Client: What surface does this 77-residue minibinder cover on its target, bacterial 2-amino-4-hydroxy-6-hydroxymethyldihydropteridine pyrophosphokinase?

The target sequence is MSDRSDRAGEDRRHRAVAWIGIGSNLDNPARHVADALATLADGAEPRLLARSRCYRTVPVGGPADQPMFCNAAAAVATTRDAPALLSYLQAIESAHGRIRDVRWGPRTLDLDIIAYDDRRSADPRLTLPHPRAHERAFVLVPLAEIAPALSLGPAGRVIDCLARVDANDIAPWRGAG

The starting binder is MEELLARLTPEEREEADALFRKIYGSSIAEFLRLLEDPGSVDEAQRELLAQPSFRRAMENYLETMLEYAERERRRRQ

A model of the two together, with the target as the first chain:
């Protein structure tokens, strides 16, 4: 049976909603995060639904002059399944690292899938919801701006998880807006 | 929020509402009504609706939907 008639009802099939964590700590991190958000906003698939402000995070336990992290969150609607969405996000990461890093080193941009609808996955390459987001203030703070009621599985809603972590070292990135 | 909704066509509002229900578990209209009469919902829902961050998230969502809709109208020219 051809599925072309089923695809004719594509708009009635629901797009998935995915929640993306965004971070950078190299080469003008706020610029990298803003550019990644702009890339998501410019496309039609995946389609941007919401974005947070950029937040700065002070590294803990490292040298005193360690670079600040810039973190943000976004929500997208997508017809891609979670592995295909991950590949799309990895292509964005590559575009940000290829020009500035000619050696082995940390990437200038990280994009993580935090949640994909209510899907659960134990695949270590794509665990859903993200297994550590519930304890990471640098994920929870920007995510609470756009999805305070999002469930992170047994850990509960974003806003409840945020109440249980120390977020004192996270503030909106001044000058970036 | 009502100002942002007024700038969407009926078709755009319907799409925005479908995604909103997926994210927030209620329609945009139900959410606006609950903001006007919080006593019509249970205590946990009322506490969530009272948070300023929740209202800001809804506005962020609608602003983003409007930006997309305006861009798509220009492309369809």
């Amino acid at each position: 049976m051809s599925d072309r008639s089923d695809r004719a009802g594509e708009d009635r099939r629901h797009r998935a909603v995915a929640w993306i964590g965004i971070g950078s700590n190299l080469d003008n991190p706020a610029r990298h995060v803003a550019d990644a958000l702009a890339t998501l906003a410019d496309g039609a698939e995946p389609r941007l639904l919401a974005r947070s402000r950029c937040y700065r995070t002070v590294p803990v336990g490292g040298p005193a002059d360690q670079p600040m992290f810039c973190n943000a969150a976004a929500a997208v609607a997508t017809t891609r399944d979670a592995p295909a969405l991950l590949s799309y996000l990895q292509a964005i990461e590559s575009a940000h690292g290829r020009i500035r890093d000619v050696r082995w080193g940390p990437r200038t941009l990280d994009l993580d899938i935090i949640a994909y609808d209510d899907r659960r996955s134990a695949d270590p390459r794509l665990t859903l919801p993200h297994p550590r987001a519930h304890e990471r203030a640098f994920v929870l703070v920007p995510l609470a701006e756009i999805a305070p009621a999002l469930s992170l599985g047994p850990a509960g809603r974003v806003i409840d998880c945020l109440a249980r972590v120390d977020a004192n070292d996270i503030a909106p990135w001044r000058g970036a807006g | 929020m009502e100002e942002l909704l007024a700038r969407l066509t009926p078709e755009e509002r319907e799409e925005a509402d479908a995604l909103f229900r997926k994210i927030y578990g209620s329609s945009i209209a139900e959410f606006l009504r609950l903001l006007e009469d919080p006593g019509s919902v249970d205590e946990a829902q009322r506490e969530l609706l009272a948070q300023p961050s929740f209202r800001r998230a809804m506005e962020n969502y609608l602003e983003t939907m409007l930006e997309y809709a305006e861009r798509e109208r220009r492309r369809r020219q």

Consultant: It covers a largely nonpolar patch of target strands, including V17, W19 and L49, and extends to the target's I146 and P148. The target's R15, R47 and R51 add positive charge. The binder's second and fifth helices supply most of the contacts. Every structure here, and every verdict on whether binding strengthens, weakens or holds, is computed rather than measured.

Client: What does the replacement of S to V at position 53 of the binder do?

Consultant: Predicted affinity rises. On the fifth helix, S53 only grazes the target's A144 and E145, whereas valine rests against its P148. The binder's A57 also gains contact with that proline, and F54 with the target's A149. A nonpolar side chain probably suits the proline ring better than a hydroxyl does. This design becomes the incumbent, the best so far and the base for further replacements.

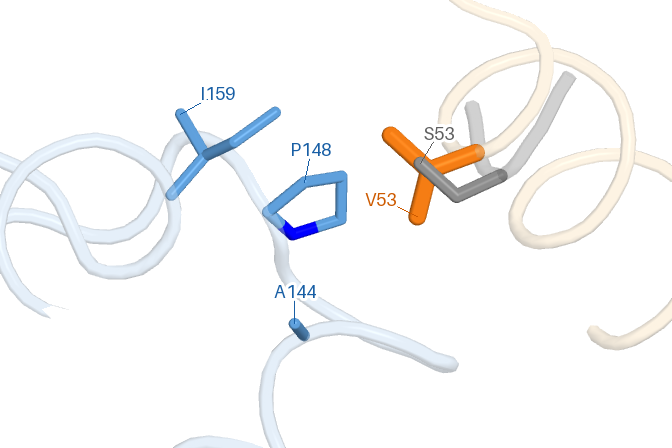
S to V at position 53 is shown near the target's A144, P148 and I159, with the old side chain gray, the new one orange and target residues blue. Here and below, any dashes link polar atoms that lie close in one sampled model; only those that persist from model to model count as bonds in the text.

Client: What about A to R at position 18, Y to F at position 61 and Y to M at position 68?

Consultant: Together they raise predicted affinity, and all three enter the incumbent. A18 has no lasting partner, while arginine reaches from the second helix to the target's R13. Position 61 sheds its hydroxyl and stays against the target's L49. Position 68 moves from the target's R47 to A41 and L48, nonpolar neighbors that plausibly suit flexible methionine. The binder's E11 also gains a salt bridge to the target's R12, though no single change can take the credit.

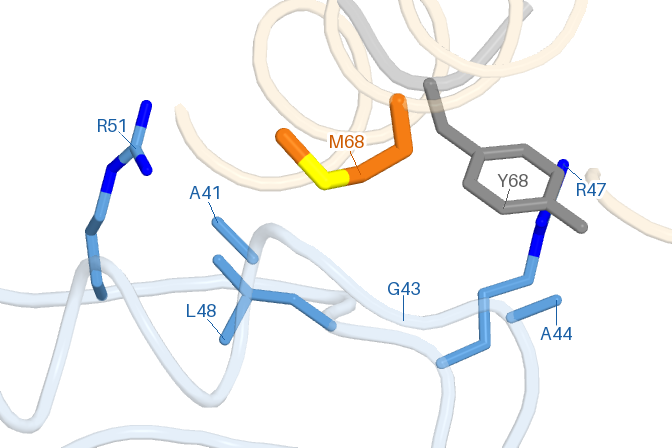
Y to M at position 68 appears among target residues including A41, R47 and L48.

Client: How does a design fare with F to I at position 54, F to N at position 61 and E to A at position 72?

Consultant: Predicted affinity falls steeply, so the incumbent stays. The binder shifts on the surface. Position 54 leaves the target's P148 and A149 for E145, and A72 cannot keep glutamate's salt bridge to the target's R47. N61 gives up the target's L49 to touch A50 and hydrogen-bond to the R51 backbone. The binder's I23 also slips off the target's V17 and W19. Disrupted nonpolar packing is a likely cost.

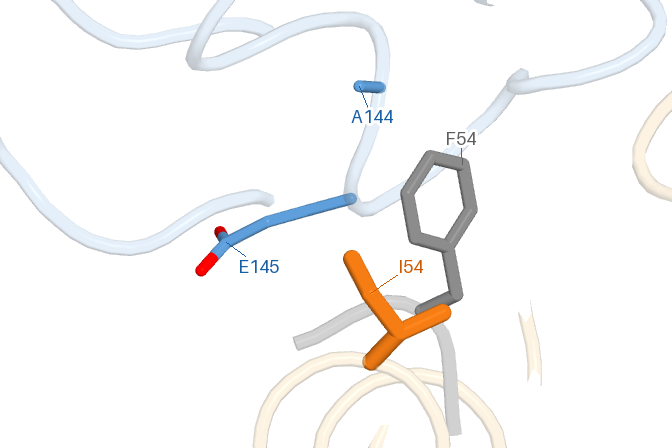
F to I at position 54 is shown by the target's A144 and E145, with the old binder laid onto the new pose.

Client: And E to Y at position 11, F to I at position 54 and R to M at position 71?

Consultant: That combination lowers predicted affinity and is set aside. Y11 loses the salt bridge to the target's R12 and finds no stable substitute. I54 keeps the target's P148 but not A149. M71 removes a positive charge near the target's R51, yet only brushes its A41. The lost contacts may outweigh any relief from repulsion.

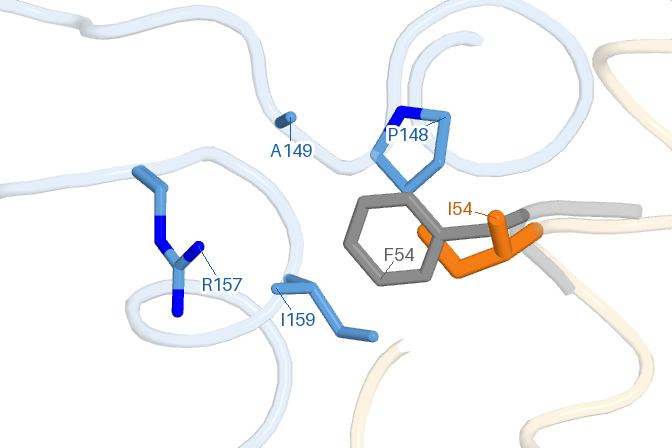
F to I at position 54 is drawn with the target's P148, A149, R157 and I159.

Client: Suppose the replacements are T to Y at position 64, E to D at position 67 and E to L at position 72.

Consultant: There is a large fall in predicted affinity, and no reliable bound arrangement emerges. In the incumbent, T64 nestles against the target's L48, L49 and A50, while E67 and E72 pair with its R51 and R47. Tyrosine may crowd the strand, aspartate may fall short, and leucine cannot form a salt bridge, but these are inferences from the old contacts alone.

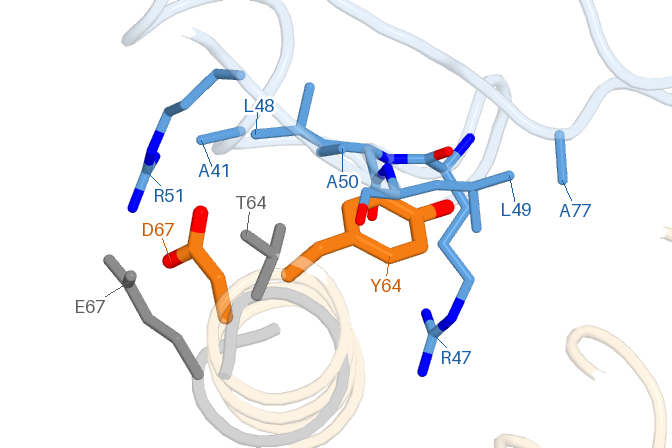
T to Y at position 64 and E to D at position 67 are laid onto the earlier design's pose, near the target's L48, L49, A50 and R51.

Client: What happens with just F to R at position 54?

Consultant: Predicted affinity holds about level, and the incumbent remains. Phenylalanine lies against the target's P148 and A149, whereas arginine sits near the similarly charged target R157. The binder's R75 also loses a salt bridge to the target's D42. These changes look unfavorable, so the contacts do not explain the tolerance.

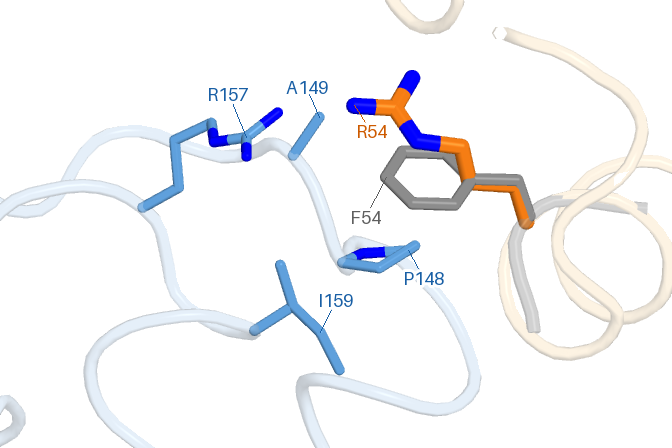
F to R at position 54 appears beside the target's P148, A149, R157 and I159.

Client: What comes of E to Q at position 15, I to V at position 23 and R to W at position 71?

Consultant: Predicted affinity drops sharply, and the binder cannot be placed with confidence. The incumbent's E15 pairs with the target's R15, its I23 covers the target's V17 and W19, and its R71 lies near the target's R51. Neutralizing the first and shortening the second could loosen the second helix, though the bulky tryptophan might equally be responsible.

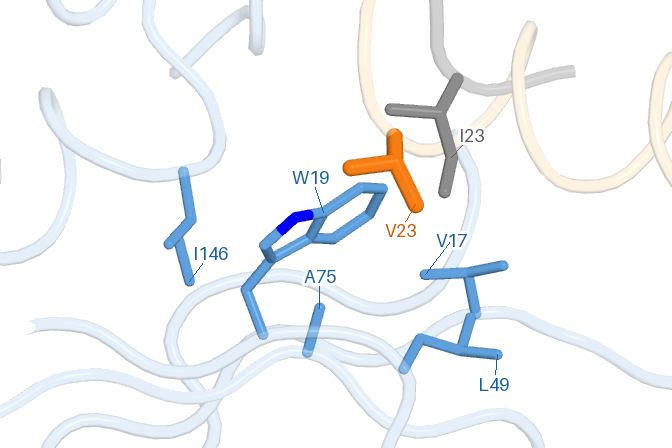
I to V at position 23 is shown with target residues including V17, W19 and L49.

Client: How about T to L at position 64 alone?

Consultant: Predicted affinity falls, so threonine stays. Leucine still meets the target's L48, L49 and A50 and adds R51. Elsewhere, however, the binder's E11, L19 and M68 lose the target's R12, A77 and L48, respectively. Leucine may fit this strand less neatly and unsettle the surrounding interface.

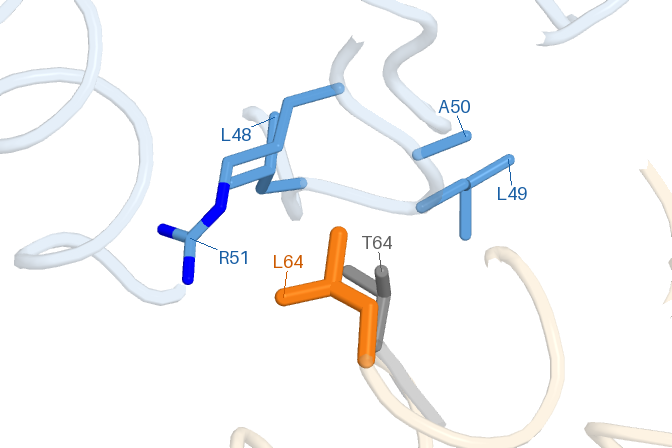
T to L at position 64 is drawn against the target's L48, L49, A50 and R51.

Client: What follows from K to L at position 22, V to I at position 53 and F to L at position 54?

Consultant: Predicted affinity rises, making this design the incumbent. L22 keeps contact with the target's V17, while surrendering lysine's salt bridge to D117 and hydrogen bond to the R15 backbone. I53 spans the target's A144 as well as P148. L54 retains that proline, and the binder's L48 takes over contact with the target's A149. Better nonpolar coverage may repay the lost polar links, which include the binder's E11 bridge, but the individual contributions are unresolved.

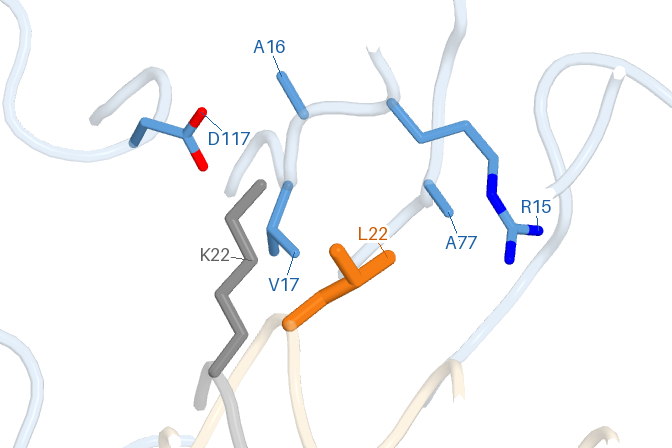
K to L at position 22 appears near target residues including R15, V17 and D117.

Client: And E to K at position 67?

Consultant: This design suffers a steep fall in predicted affinity and has no dependable pose. E67 forms a salt bridge with the target's R51, and lysine would turn that attraction into repulsion. Because the replacement comes alone, it points directly to this position's importance.

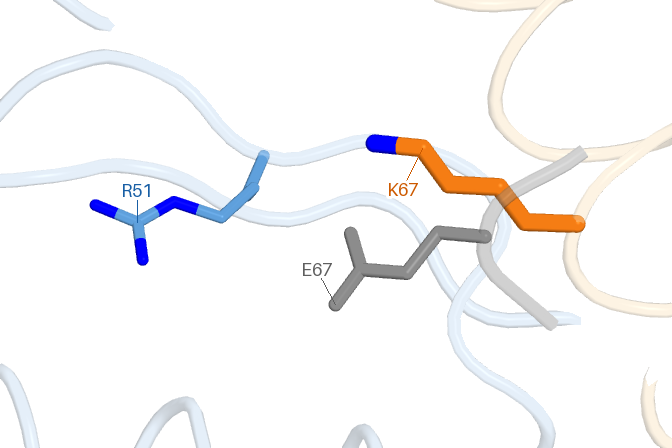
E to K at position 67 is shown with the target's R51.

Client: What of R to D at position 18, A to H at position 57 and M to L at position 65?

Consultant: Predicted affinity falls far below the incumbent's, leaving the binder's placement uncertain. R18 sits near the target's R15, so an acid there might seem helpful. But little A57 fits against the target's I146 and P148, where histidine may lack room, and M65 touches its L49, where branching could alter the fit. Crowding is plausible but unproven.

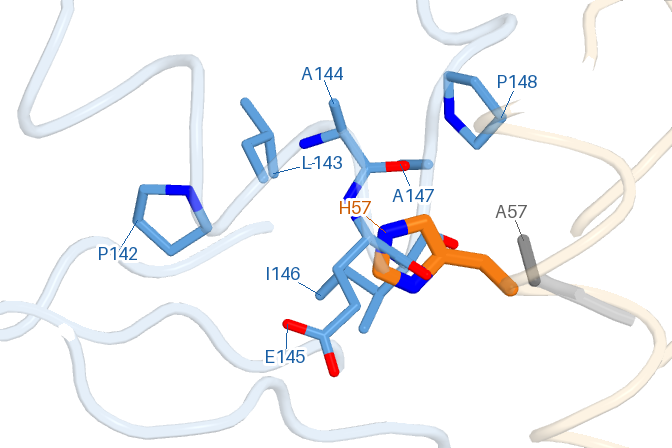
A to H at position 57 is laid onto the earlier design's pose, beside the target's P142 through P148.

Client: Take M to F at position 65, R to K at position 71 and E to R at position 72. What results?

Consultant: A large drop in predicted affinity rules out keeping them. F65 loses methionine's contact with the target's L49. K71 preserves the salt bridge to the target's D42, but position 72, without a steady partner in the incumbent, now brings positive charge near the target's R47. The binder's E15 also loses its bridge to the target's R15. Both packing and charge probably contribute.

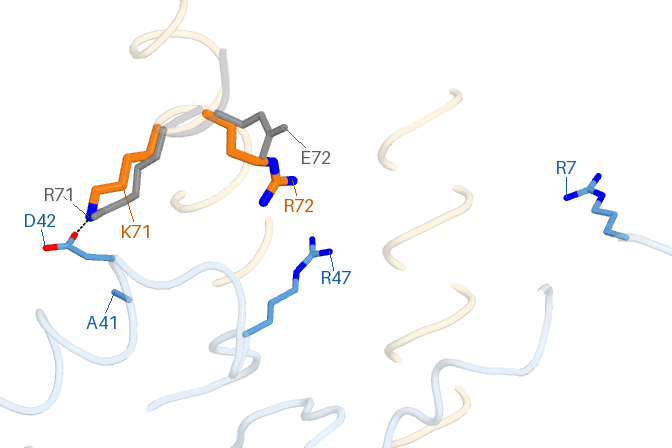
R to K at position 71 and E to R at position 72 appear with the target's R7, A41, D42 and R47.

Client: How do Y to H at position 24, N to T at position 60 and E to Q at position 67 fare?

Consultant: They lower predicted affinity greatly, with no trustworthy complex to inspect. In the incumbent, Y24 only skims the target's I146, but N60 hydrogen-bonds to the backbone of the target's R51 while E67 pairs with its side chain. Threonine changes the bonding geometry and glutamine removes the charge, so both holds on that arginine may suffer.

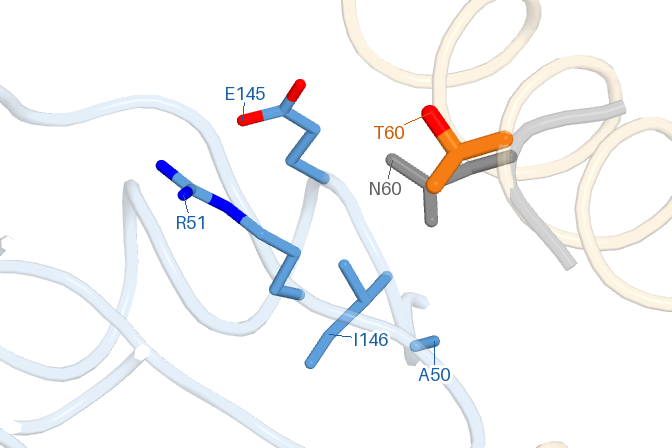
N to T at position 60 is drawn near the target's A50, R51, E145 and I146.

Client: What about L to V at position 22, I to Y at position 53 and T to V at position 64?

Consultant: Predicted affinity falls heavily. Yet V22 still touches the target's V17, Y53 adds its I159 and L162 to A144 and P148, and V64 keeps threonine's partners while adding the target's R51. The contacts do not account for the loss. Tyrosine's bulk or the missing threonine hydroxyl could matter, and touching more residues evidently guarantees nothing.

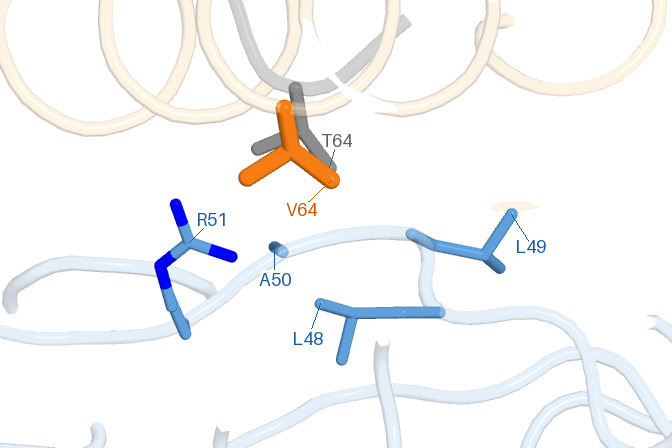
T to V at position 64 is shown against the target's L48, L49, A50 and R51.

Client: And N to D at position 60 by itself?

Consultant: Predicted affinity plunges, and no convincing pose remains. Asparagine's amide can donate a hydrogen bond to the backbone of the target's R51. Aspartate is nearly the same shape but lacks that donor, and it brings negative charge near the target's E145. Either effect could explain the fall.

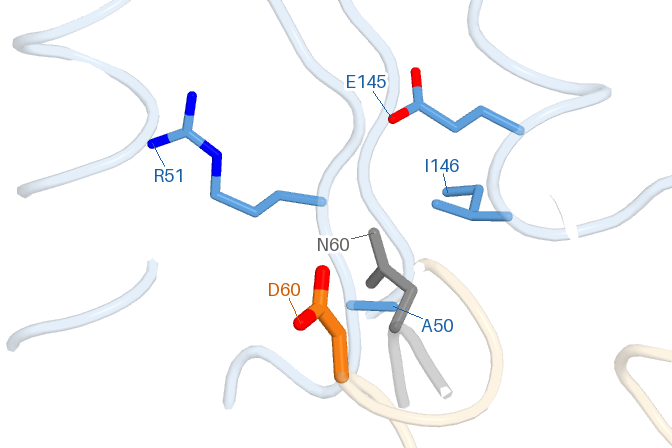
N to D at position 60 appears beside the target's A50, R51, E145 and I146.

Client: Which design is best overall?

Consultant: The incumbent, whose predicted affinity is far above the starting binder's and whose modelled interface is confident. It carries R18, L22, I53, L54, F61 and M68.

Its sequence is MEELLARLTPEEREEADRLFRLIYGSSIAEFLRLLEDPGSVDEAQRELLAQPILRRAMENFLETMLEMAERERRRRQ

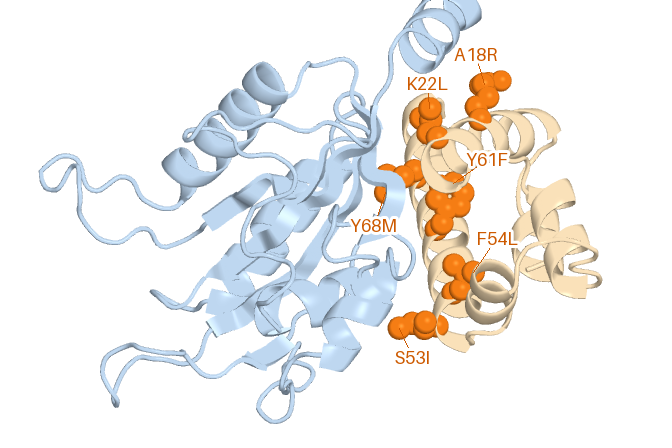
The whole final complex shows the target in pale blue, the binder in pale orange and side chains that differ from the start as orange spheres.

Client: So what does this target want from a binder?

Consultant: The predictions favor nonpolar coverage held in place by specific polar contacts. Single replacements give the clearest support to an amide at binder position 60 and glutamate at 67, both engaging the target's R51, along with threonine over leucine at 64 and a modest branched hydrophobe at 53 against the target's P148.

Combined replacements suggest, less firmly, aliphatic side chains at binder positions 22 and 23 over the target's V17 and W19, a small residue at 57, and phenylalanine at 61 with methionines at 65 and 68 along the target's L48 and L49. The binder's E15 complements the target's R15 and R47, while its R71 and R75 complement the target's D42. Position 54 appears more forgiving. The predictions disfavor an acid at 60, a positive charge at 67 and, more tentatively, added bulk at 57 or 64 and a positive charge at 72.